# Editing a minibinder against adenosylcobinamide kinase

The target is bacterial adenosylcobinamide kinase: MKKELILILGGAGSGKSTFAQQLAQQKAERVLFVATAEAKDSEMAMRVRRHRRRRPGQWRTVEEPLELARAIGEAASHQVVIVDCLTLWVSNLLQASEAHKPAEQEAAVLDAVRGLADAYEKGEATLIMVSNEVGMGLVPPYPLGRIYRDILGRVNQLLAAKASRVYLMVAGLAIELRSLGAKSVLDRA

The starting binder: MGIIEQIAAYQAWLERVYILADEEGDPEEARRQLEDYLESLEEELAEVEDPGIYELILAKMAFSKMALVFVSKLVREQRRRRGRQ

Modelled complex:
Amino acid sequence: MKKELILILGGAGSGKSTFAQQLAQQKAERVLFVATAEAKDSEMAMRVRRHRRRRPGQWRTVEEPLELARAIGEAASHQVVIVDCLTLWVSNLLQASEAHKPAEQEAAVLDAVRGLADAYEKGEATLIMVSNEVGMGLVPPYPLGRIYRDILGRVNQLLAAKASRVYLMVAGLAIELRSLGAKSVLDRA
Amino acid sequence: MGIIEQIAAYQAWLERVYILADEEGDPEEARRQLEDYLESLEEELAEVEDPGIYELILAKMAFSKMALVFVSKLVREQRRRRGRQ
Repeated sequence: MKKELILILGGAGSGKSTFAQQLAQQKAERVLFVATAEAKDSEMAMRVRRHRRRRPGQWRTVEEPLELARAIGEAASHQVVIVDCLTLWVSNLLQASEAHKPAEQEAAVLDAVRGLADAYEKGEATLIMVSNEVGMGLVPPYPLGRIYRDILGRVNQLLAAKASRVYLMVAGLAIELRSLGAKSVLDRA
Repeated sequence: MGIIEQIAAYQAWLERVYILADEEGDPEEARRQLEDYLESLEEELAEVEDPGIYELILAKMAFSKMALVFVSKLVREQRRRRGRQ
């Protein structure tokens, strides 16, 4: 089976996470779910969340707030990797580098994104990534919104340019943009 | 409370936190409020069953962490000024 890079975009509550899991279940039995959030009681909470969210019990779930490229690289036995979500991953990266200047923080985020893409290219697994579409849903106060929105938007553009499929989620409905002729602004004309 | 009302309430609260930190000059209290809120979101994340609410919690965590980055810089700047006195 040919691997794919898949990006799923939408607002909060649009069904991104549910669709990502449904898509992965259709594609493979061996799925690695990478959560970029941490729960308060991590081991027990992960078991409870897995059952409540109806993930198959044979899926492996890891919490990895920062080192996504490493997590992907360790997925050699898995056919599909889900990352839920890039939105929080970007915030985690900015928090980890909060002592640095904003330009240095942005550069670190973009370097991490390139590392993620490189790990995908070197591996065998399909990678499904969940992220918020900038401008849908939450709008942070200015000036916080400008910095975060610009960085997340750039991350989404970089990954969408590499993705073979990009889904936009609206009200639980998924529409695949590439099949409709969508082109990345990062592609040559 | 529906998702739209929850988003509006969160946005209003986050704006108040920013005003507290910057305009009212109390970034230490703003940071404490953000830290407490993030802890409550982690507890909610452990218990959430609704997929729409799950996505909203992740978004709130992301924006609250970004606000915390900003506010933490203001706290450090304020402490440096106080330490010179």

All structures and binding effects here come from computation, not experiment.

## Met61 to His, Ala67 to Met

How do these two edits in the binder's third helix fare? Computed binding falls sharply. Met61 touches target Ala37 and Leu88, whereas histidine keeps only Leu88. Met67 gains target Tyr142, but binder Lys65 loses target Leu88. Poorer nonpolar coverage may be responsible, though neither edit is isolated. The start remains the parent sequence, the best design so far.

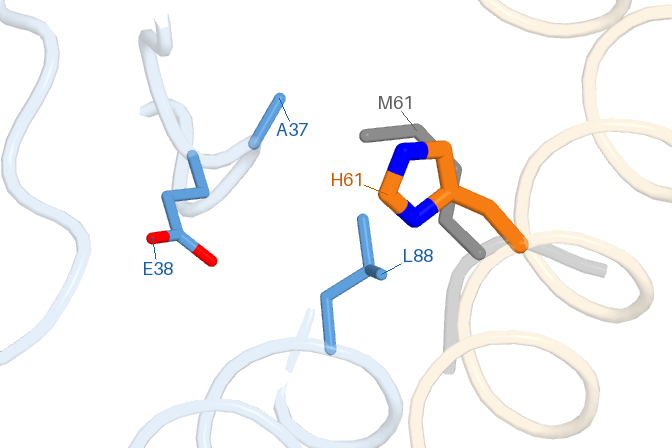
Met61 to His beside target Ala37, Glu38 and Leu88, with the old side chain gray, the new orange and target residues blue. Each close-up shows one of several predicted models, with close polar atoms joined by dashes; some don't hold up in repeat predictions, and the text doesn't count them.

## Leu14 to Lys, Leu58 to Val, Lys65 to Asn

What if helix 1 gains a charge while two helix 3 side chains shorten? This mutant is expected to be a weaker binder. Lys14 loses leucine's contact with target Pro141, while Val58 adds target Leu88. Asn65 hydrogen-bonds to target Ser91 and Asn92 but gives up Leu88 and Gln95. Helix 1 also loses contacts with target Leu138, which may contribute.

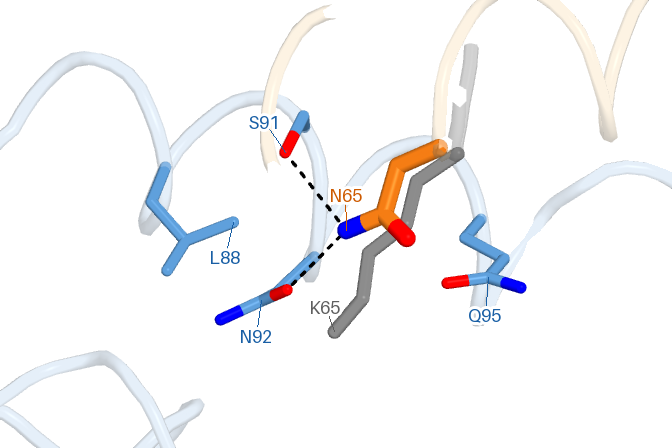
Lys65 to Asn, with target Leu88, Ser91, Asn92 and Gln95.

## Leu45 to Ser

Does a small polar residue suit this helix 2 position? The predicted effect is negative. Leucine's backbone hydrogen bond to target Arg53 disappears, as does binder Tyr54's bond to target Asp84. Serine favors helices less than leucine and may unsettle this segment.

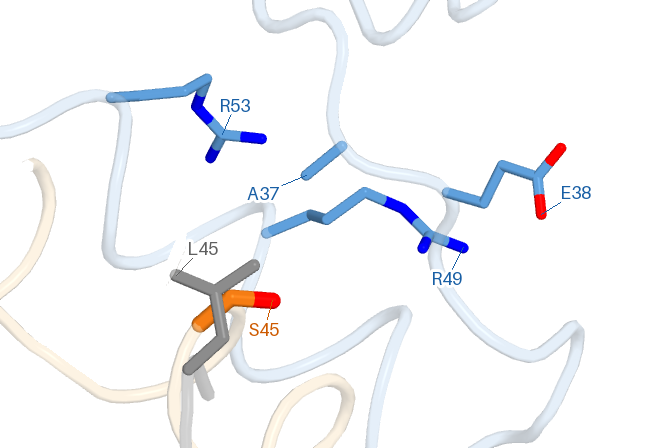
Leu45 to Ser, near target Ala37 and Arg53.

## Gln11 to Arg

What does arginine do here in helix 1? It is predicted to stabilize the complex. It keeps target Leu138 but loses glutamine's hydrogen bond to the Val139 backbone. The benefit may be indirect, since neighboring binder residues trade contacts, gaining some with target Pro140, Tyr142 and Gly145. This mutant becomes the parent sequence.

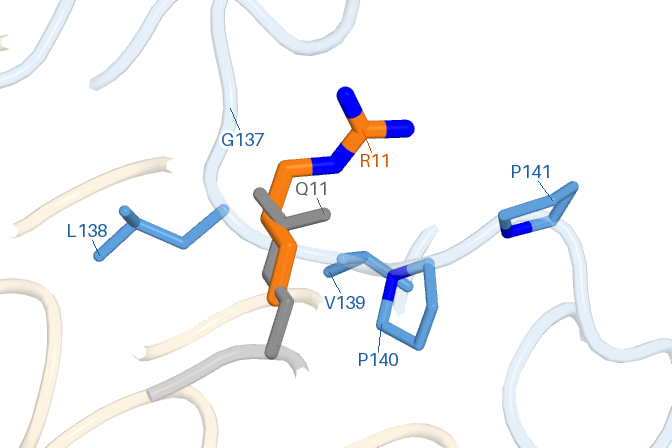
Gln11 to Arg, beside target Leu138 and Val139.

## Asp22 to Glu, Leu45 to Glu

How do glutamates in helices 1 and 2 compare with the parent sequence? Computed binding goes down. Glu22 preserves aspartate's contacts, and Glu45 adds salt bridges to target Arg49 and Arg53, while binder Glu49 loses its bridge to target Arg52. The new pairs may not repay the cost of stripping water from a charge.

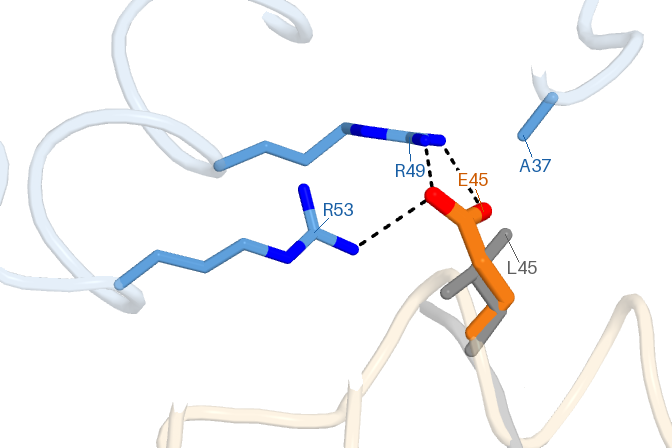
Leu45 to Glu, with target Ala37, Arg49 and Arg53.

## Tyr18 to Leu, Leu58 to Tyr

What follows when helix 1 loses a ring and helix 3 gains one? The pair is predicted to destabilize the complex. Leu18 retains target Leu144 but loses Pro140, Tyr142 and Gly145. Tyr58 reaches beyond target Cys85 to Ala37, Asp84 and Leu88. This mutant alone cannot separate the two effects.

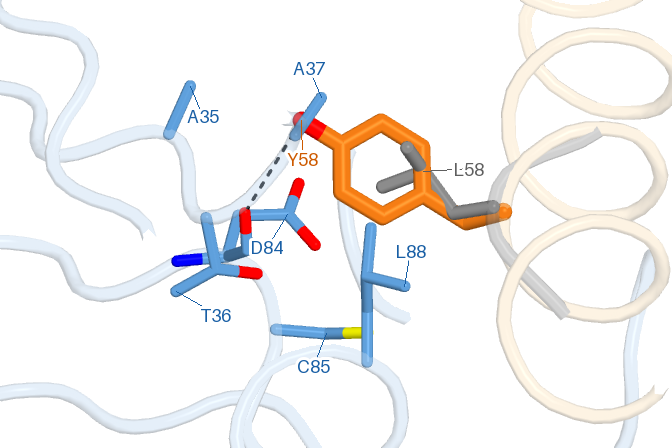
Leu58 to Tyr, among target Ala37, Asp84, Cys85 and Leu88.

## Phe70 to Asp

Can an acid replace this helix 3 ring? A weaker binder is expected. Phenylalanine lies against target Leu144 and Tyr148, while aspartate keeps only Leu144. A charge is probably costly beside these largely nonpolar side chains.

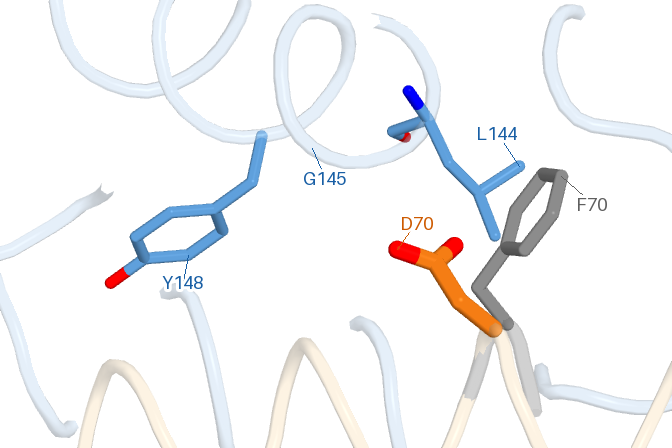
Phe70 to Asp, near target Leu144 and Tyr148.

## Tyr10 to Phe, Glu49 to Thr

What happens without a helix 1 hydroxyl and a loop charge? Computed binding is essentially unchanged, and the parent sequence stays. Phe10 still meets target Leu138. Thr49 touches target Arg52 without glutamate's salt bridge, suggesting that the bridge matters little.

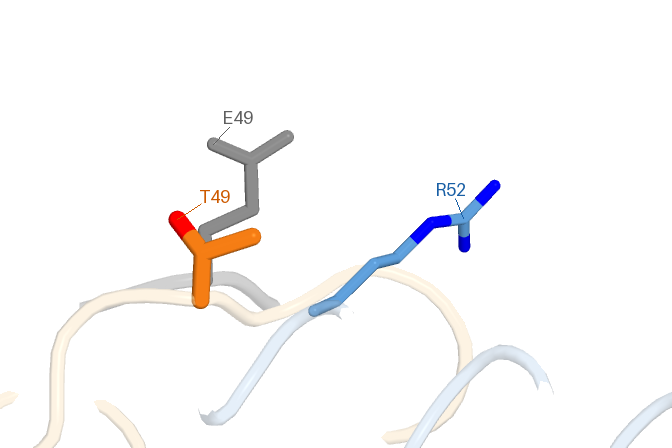
Glu49 to Thr, beside target Arg52.

## Tyr18 to Leu

What does this helix 1 edit do alone? The predicted effect is neutral, and it is not kept. Leucine again holds only target Leu144, but binder Leu14 and Phe63 gain contacts that may compensate. By inference, Leu58 to Tyr drives the earlier pair's decline, perhaps through crowding near target Cys85.

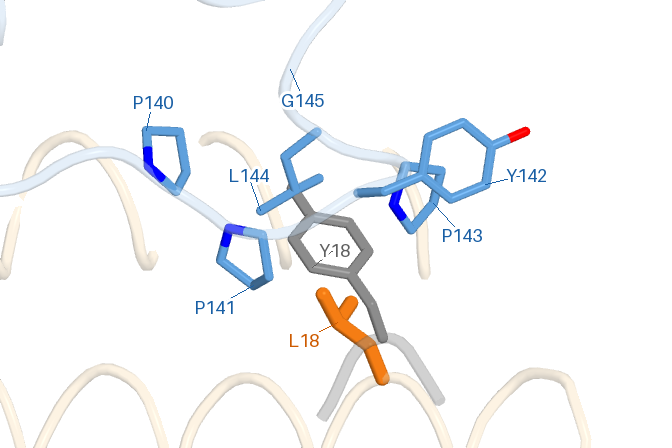
Tyr18 to Leu, with target Pro140, Tyr142, Leu144 and Gly145.

## Glu42 to Met, Leu45 to Tyr

How does helix 2 fare with methionine and tyrosine? Computed binding goes up, and both edits enter the parent sequence. Glu42 only grazes the target, whereas Met42 meets its Ala39 and Met44. Tyr45 trades a backbone bond to target Arg53 for contact with Ala37 and Val48. Added nonpolar contact plausibly helps, but salt bridges also rearrange, and neither edit earns sole credit.

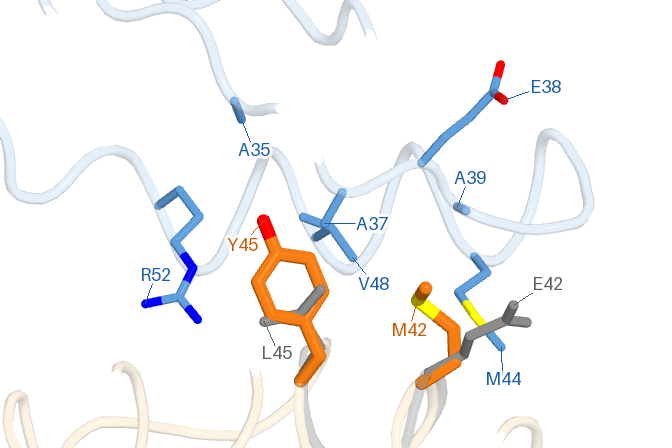
Glu42 to Met and Leu45 to Tyr, with target Ala37, Ala39, Met44 and Val48.

## Tyr18 to Met, Gly52 to Leu, Ala62 to Val

What comes of methionine in helix 1 and extra bulk in helix 3? The predicted effect is strongly negative. Met18 keeps target Tyr142 but loses Gly145, and Leu52 meets target Gly13 more fully. Val62 adds target Tyr148 to Thr87 and Leu88. Enlarging two small residues may displace the binder, consistent with further lost contacts along helix 1.

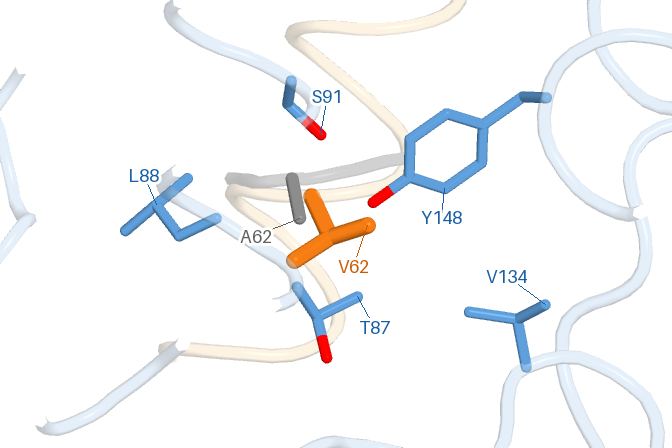
Ala62 to Val, among target Thr87, Leu88 and Tyr148.

## Asp22 to Met, Ser72 to Lys

Does removing an acid from helix 1 and adding a base to helix 3 matter? Computed binding holds level, and neither edit is kept. Met22 loses the hydrogen bond to target Tyr142. Lys72 forms a salt bridge with target Glu98 while binder Arg76 loses its own, so the changes may cancel.

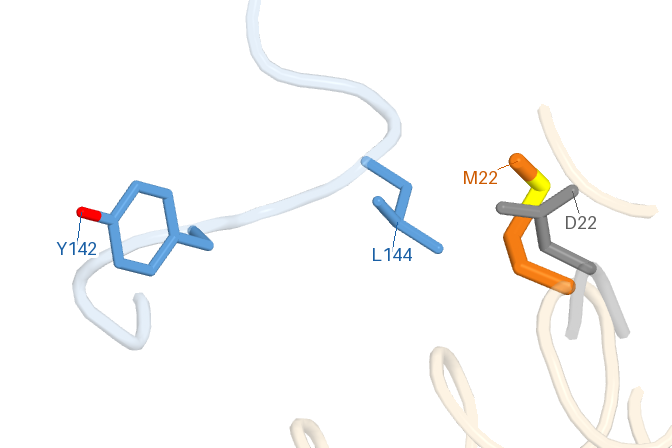
Asp22 to Met, beside target Tyr142 and Leu144.

## Asp22 to Val, Leu58 to Lys

What about valine in helix 1 with lysine in helix 3? Together they are predicted to destabilize the complex. Val22 releases target Tyr142 and Leu144. Lys58 keeps target Cys85 and adds Leu88, a hydrogen bond to Ser17 and a salt bridge to Asp84. Burying its charge may cost more than these return, though either edit could be responsible.

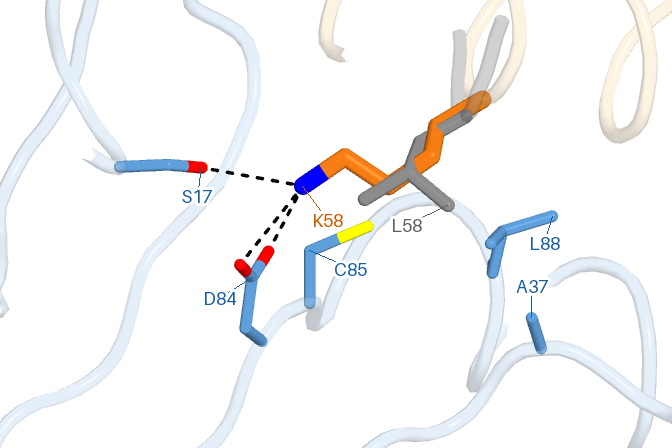
Leu58 to Lys, with target Ser17, Asp84 and Cys85.

## Leu56 to Phe, Met66 to Trp

Do two aromatic residues suit helix 3? This mutant is expected to bind more weakly. Phe56 touches target Leu138 as leucine does. Trp66 keeps target Tyr148 and exchanges Ser91 for Leu94, Ile147 and a hydrogen bond to the Leu144 backbone. The contacts do not readily explain the decline.

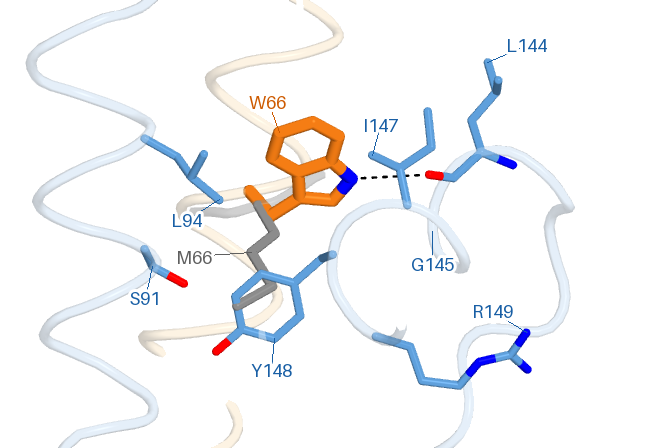
Met66 to Trp, among target Leu94, Leu144, Ile147 and Tyr148.

## Phe63 to Tyr

What does a hydroxyl do on this helix 3 ring? Predicted binding stays about the same, so the parent sequence stands. Tyrosine keeps target Leu138 and Val139, adds Gly137 and hydrogen-bonds to Asn132, but loses Thr87 and Leu152. The trade appears even.

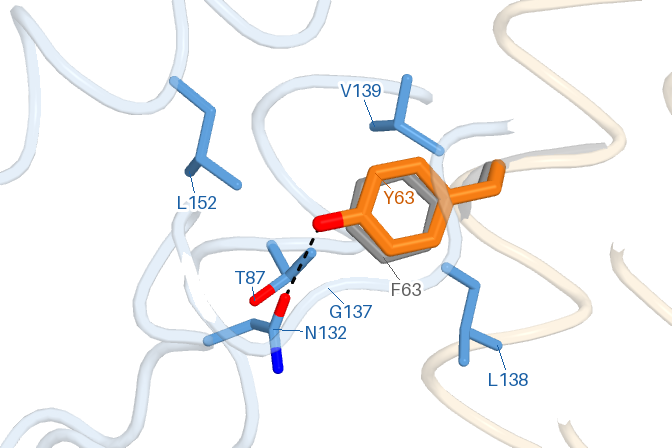
Phe63 to Tyr, near target Asn132, Leu138 and Val139.

## Lys73 to Arg

Does the choice of base matter late in helix 3? No clear effect is predicted, and lysine stays. Arginine gains hydrogen bonds to target Gln105 and Tyr148 but loses one to the Glu98 backbone. Binder Arg76 also loses its salt bridge there, possibly offsetting the gains.

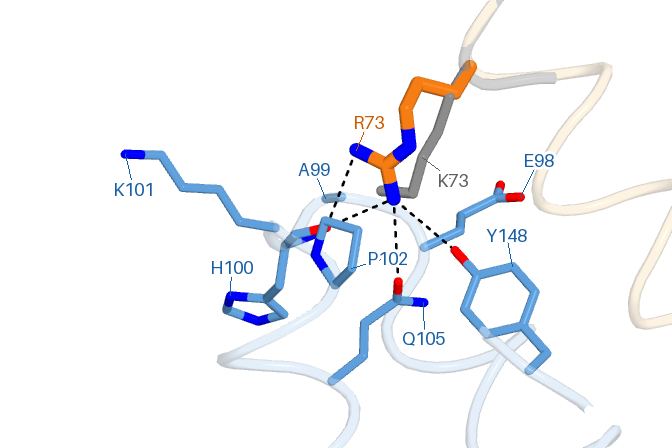
Lys73 to Arg, with target Glu98, His100, Gln105 and Tyr148.

## Ile4 to Glu, Phe63 to Tyr, Phe70 to Ala

How does Tyr63 fare alongside an acid in helix 1 and alanine in helix 3? A stronger binder is expected, and all three edits are kept. Neither residue at position 4 makes lasting target contact. Tyr63 again bonds to target Asn132 and now reaches Arg149. Ala70 touches target Tyr148 as well as Leu144, and binder Met66 gains target Arg149 and Leu152. Since Tyr63 alone is neutral, the gain presumably needs at least one companion edit, perhaps alanine letting the helix settle closer.

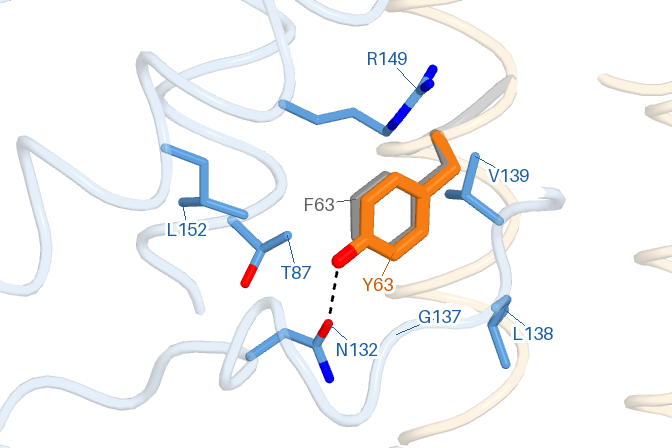
Phe63 to Tyr, with target Asn132, Leu138 and Arg149.

## Ile4 to Glu, Gln11 to Arg, Glu42 to Met, Leu45 to Tyr, Phe63 to Tyr, Phe70 to Ala

These edits together give the best design, predicted to bind far better than the start: MGIEEQIAAYRAWLERVYILADEEGDPEEARRQLEDYLESLMEEYAEVEDPGIYELILAKMAYSKMALVAVSKLVREQRRRRGRQ

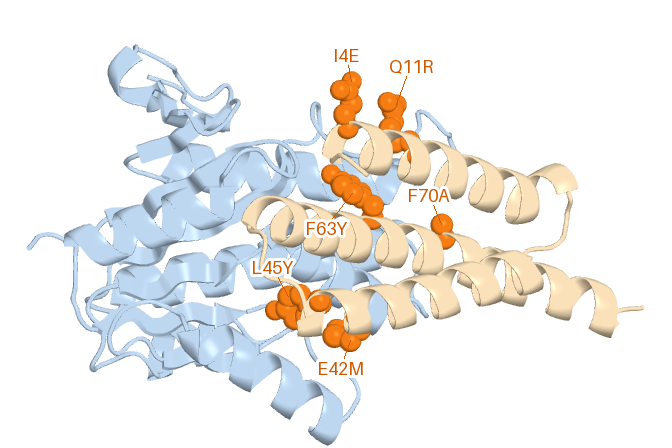
The final complex, with the target pale blue, the binder pale orange and side chains that differ from the start as orange spheres.

The predictions favor a binder whose third helix carries much of the interface. Its Glu55 bonds to the target backbone from Gly13 to Ser17 and pairs with Lys16, though no mutant tests this. Nonpolar binder residues Leu58, Met61, Ala62 and Met66 cover target Cys85, Thr87, Leu88 and Tyr148. Position 63 accepts phenylalanine or tyrosine, and 73 lysine or arginine. Position 70 can be small, at least in combination, but disfavors aspartate.

On the other helices, the predictions favor binder Arg11 beside target Leu138, and binder Met42 with Tyr45 against target Met44, Ala37 and Val48. They argue against serine at 45 and, less certainly because the edits come in groups, against glutamate there, a ring or charge at 58, histidine at 61, and added bulk at 52, 62 or 66. Extra contacts and salt bridges do not by themselves ensure higher computed binding.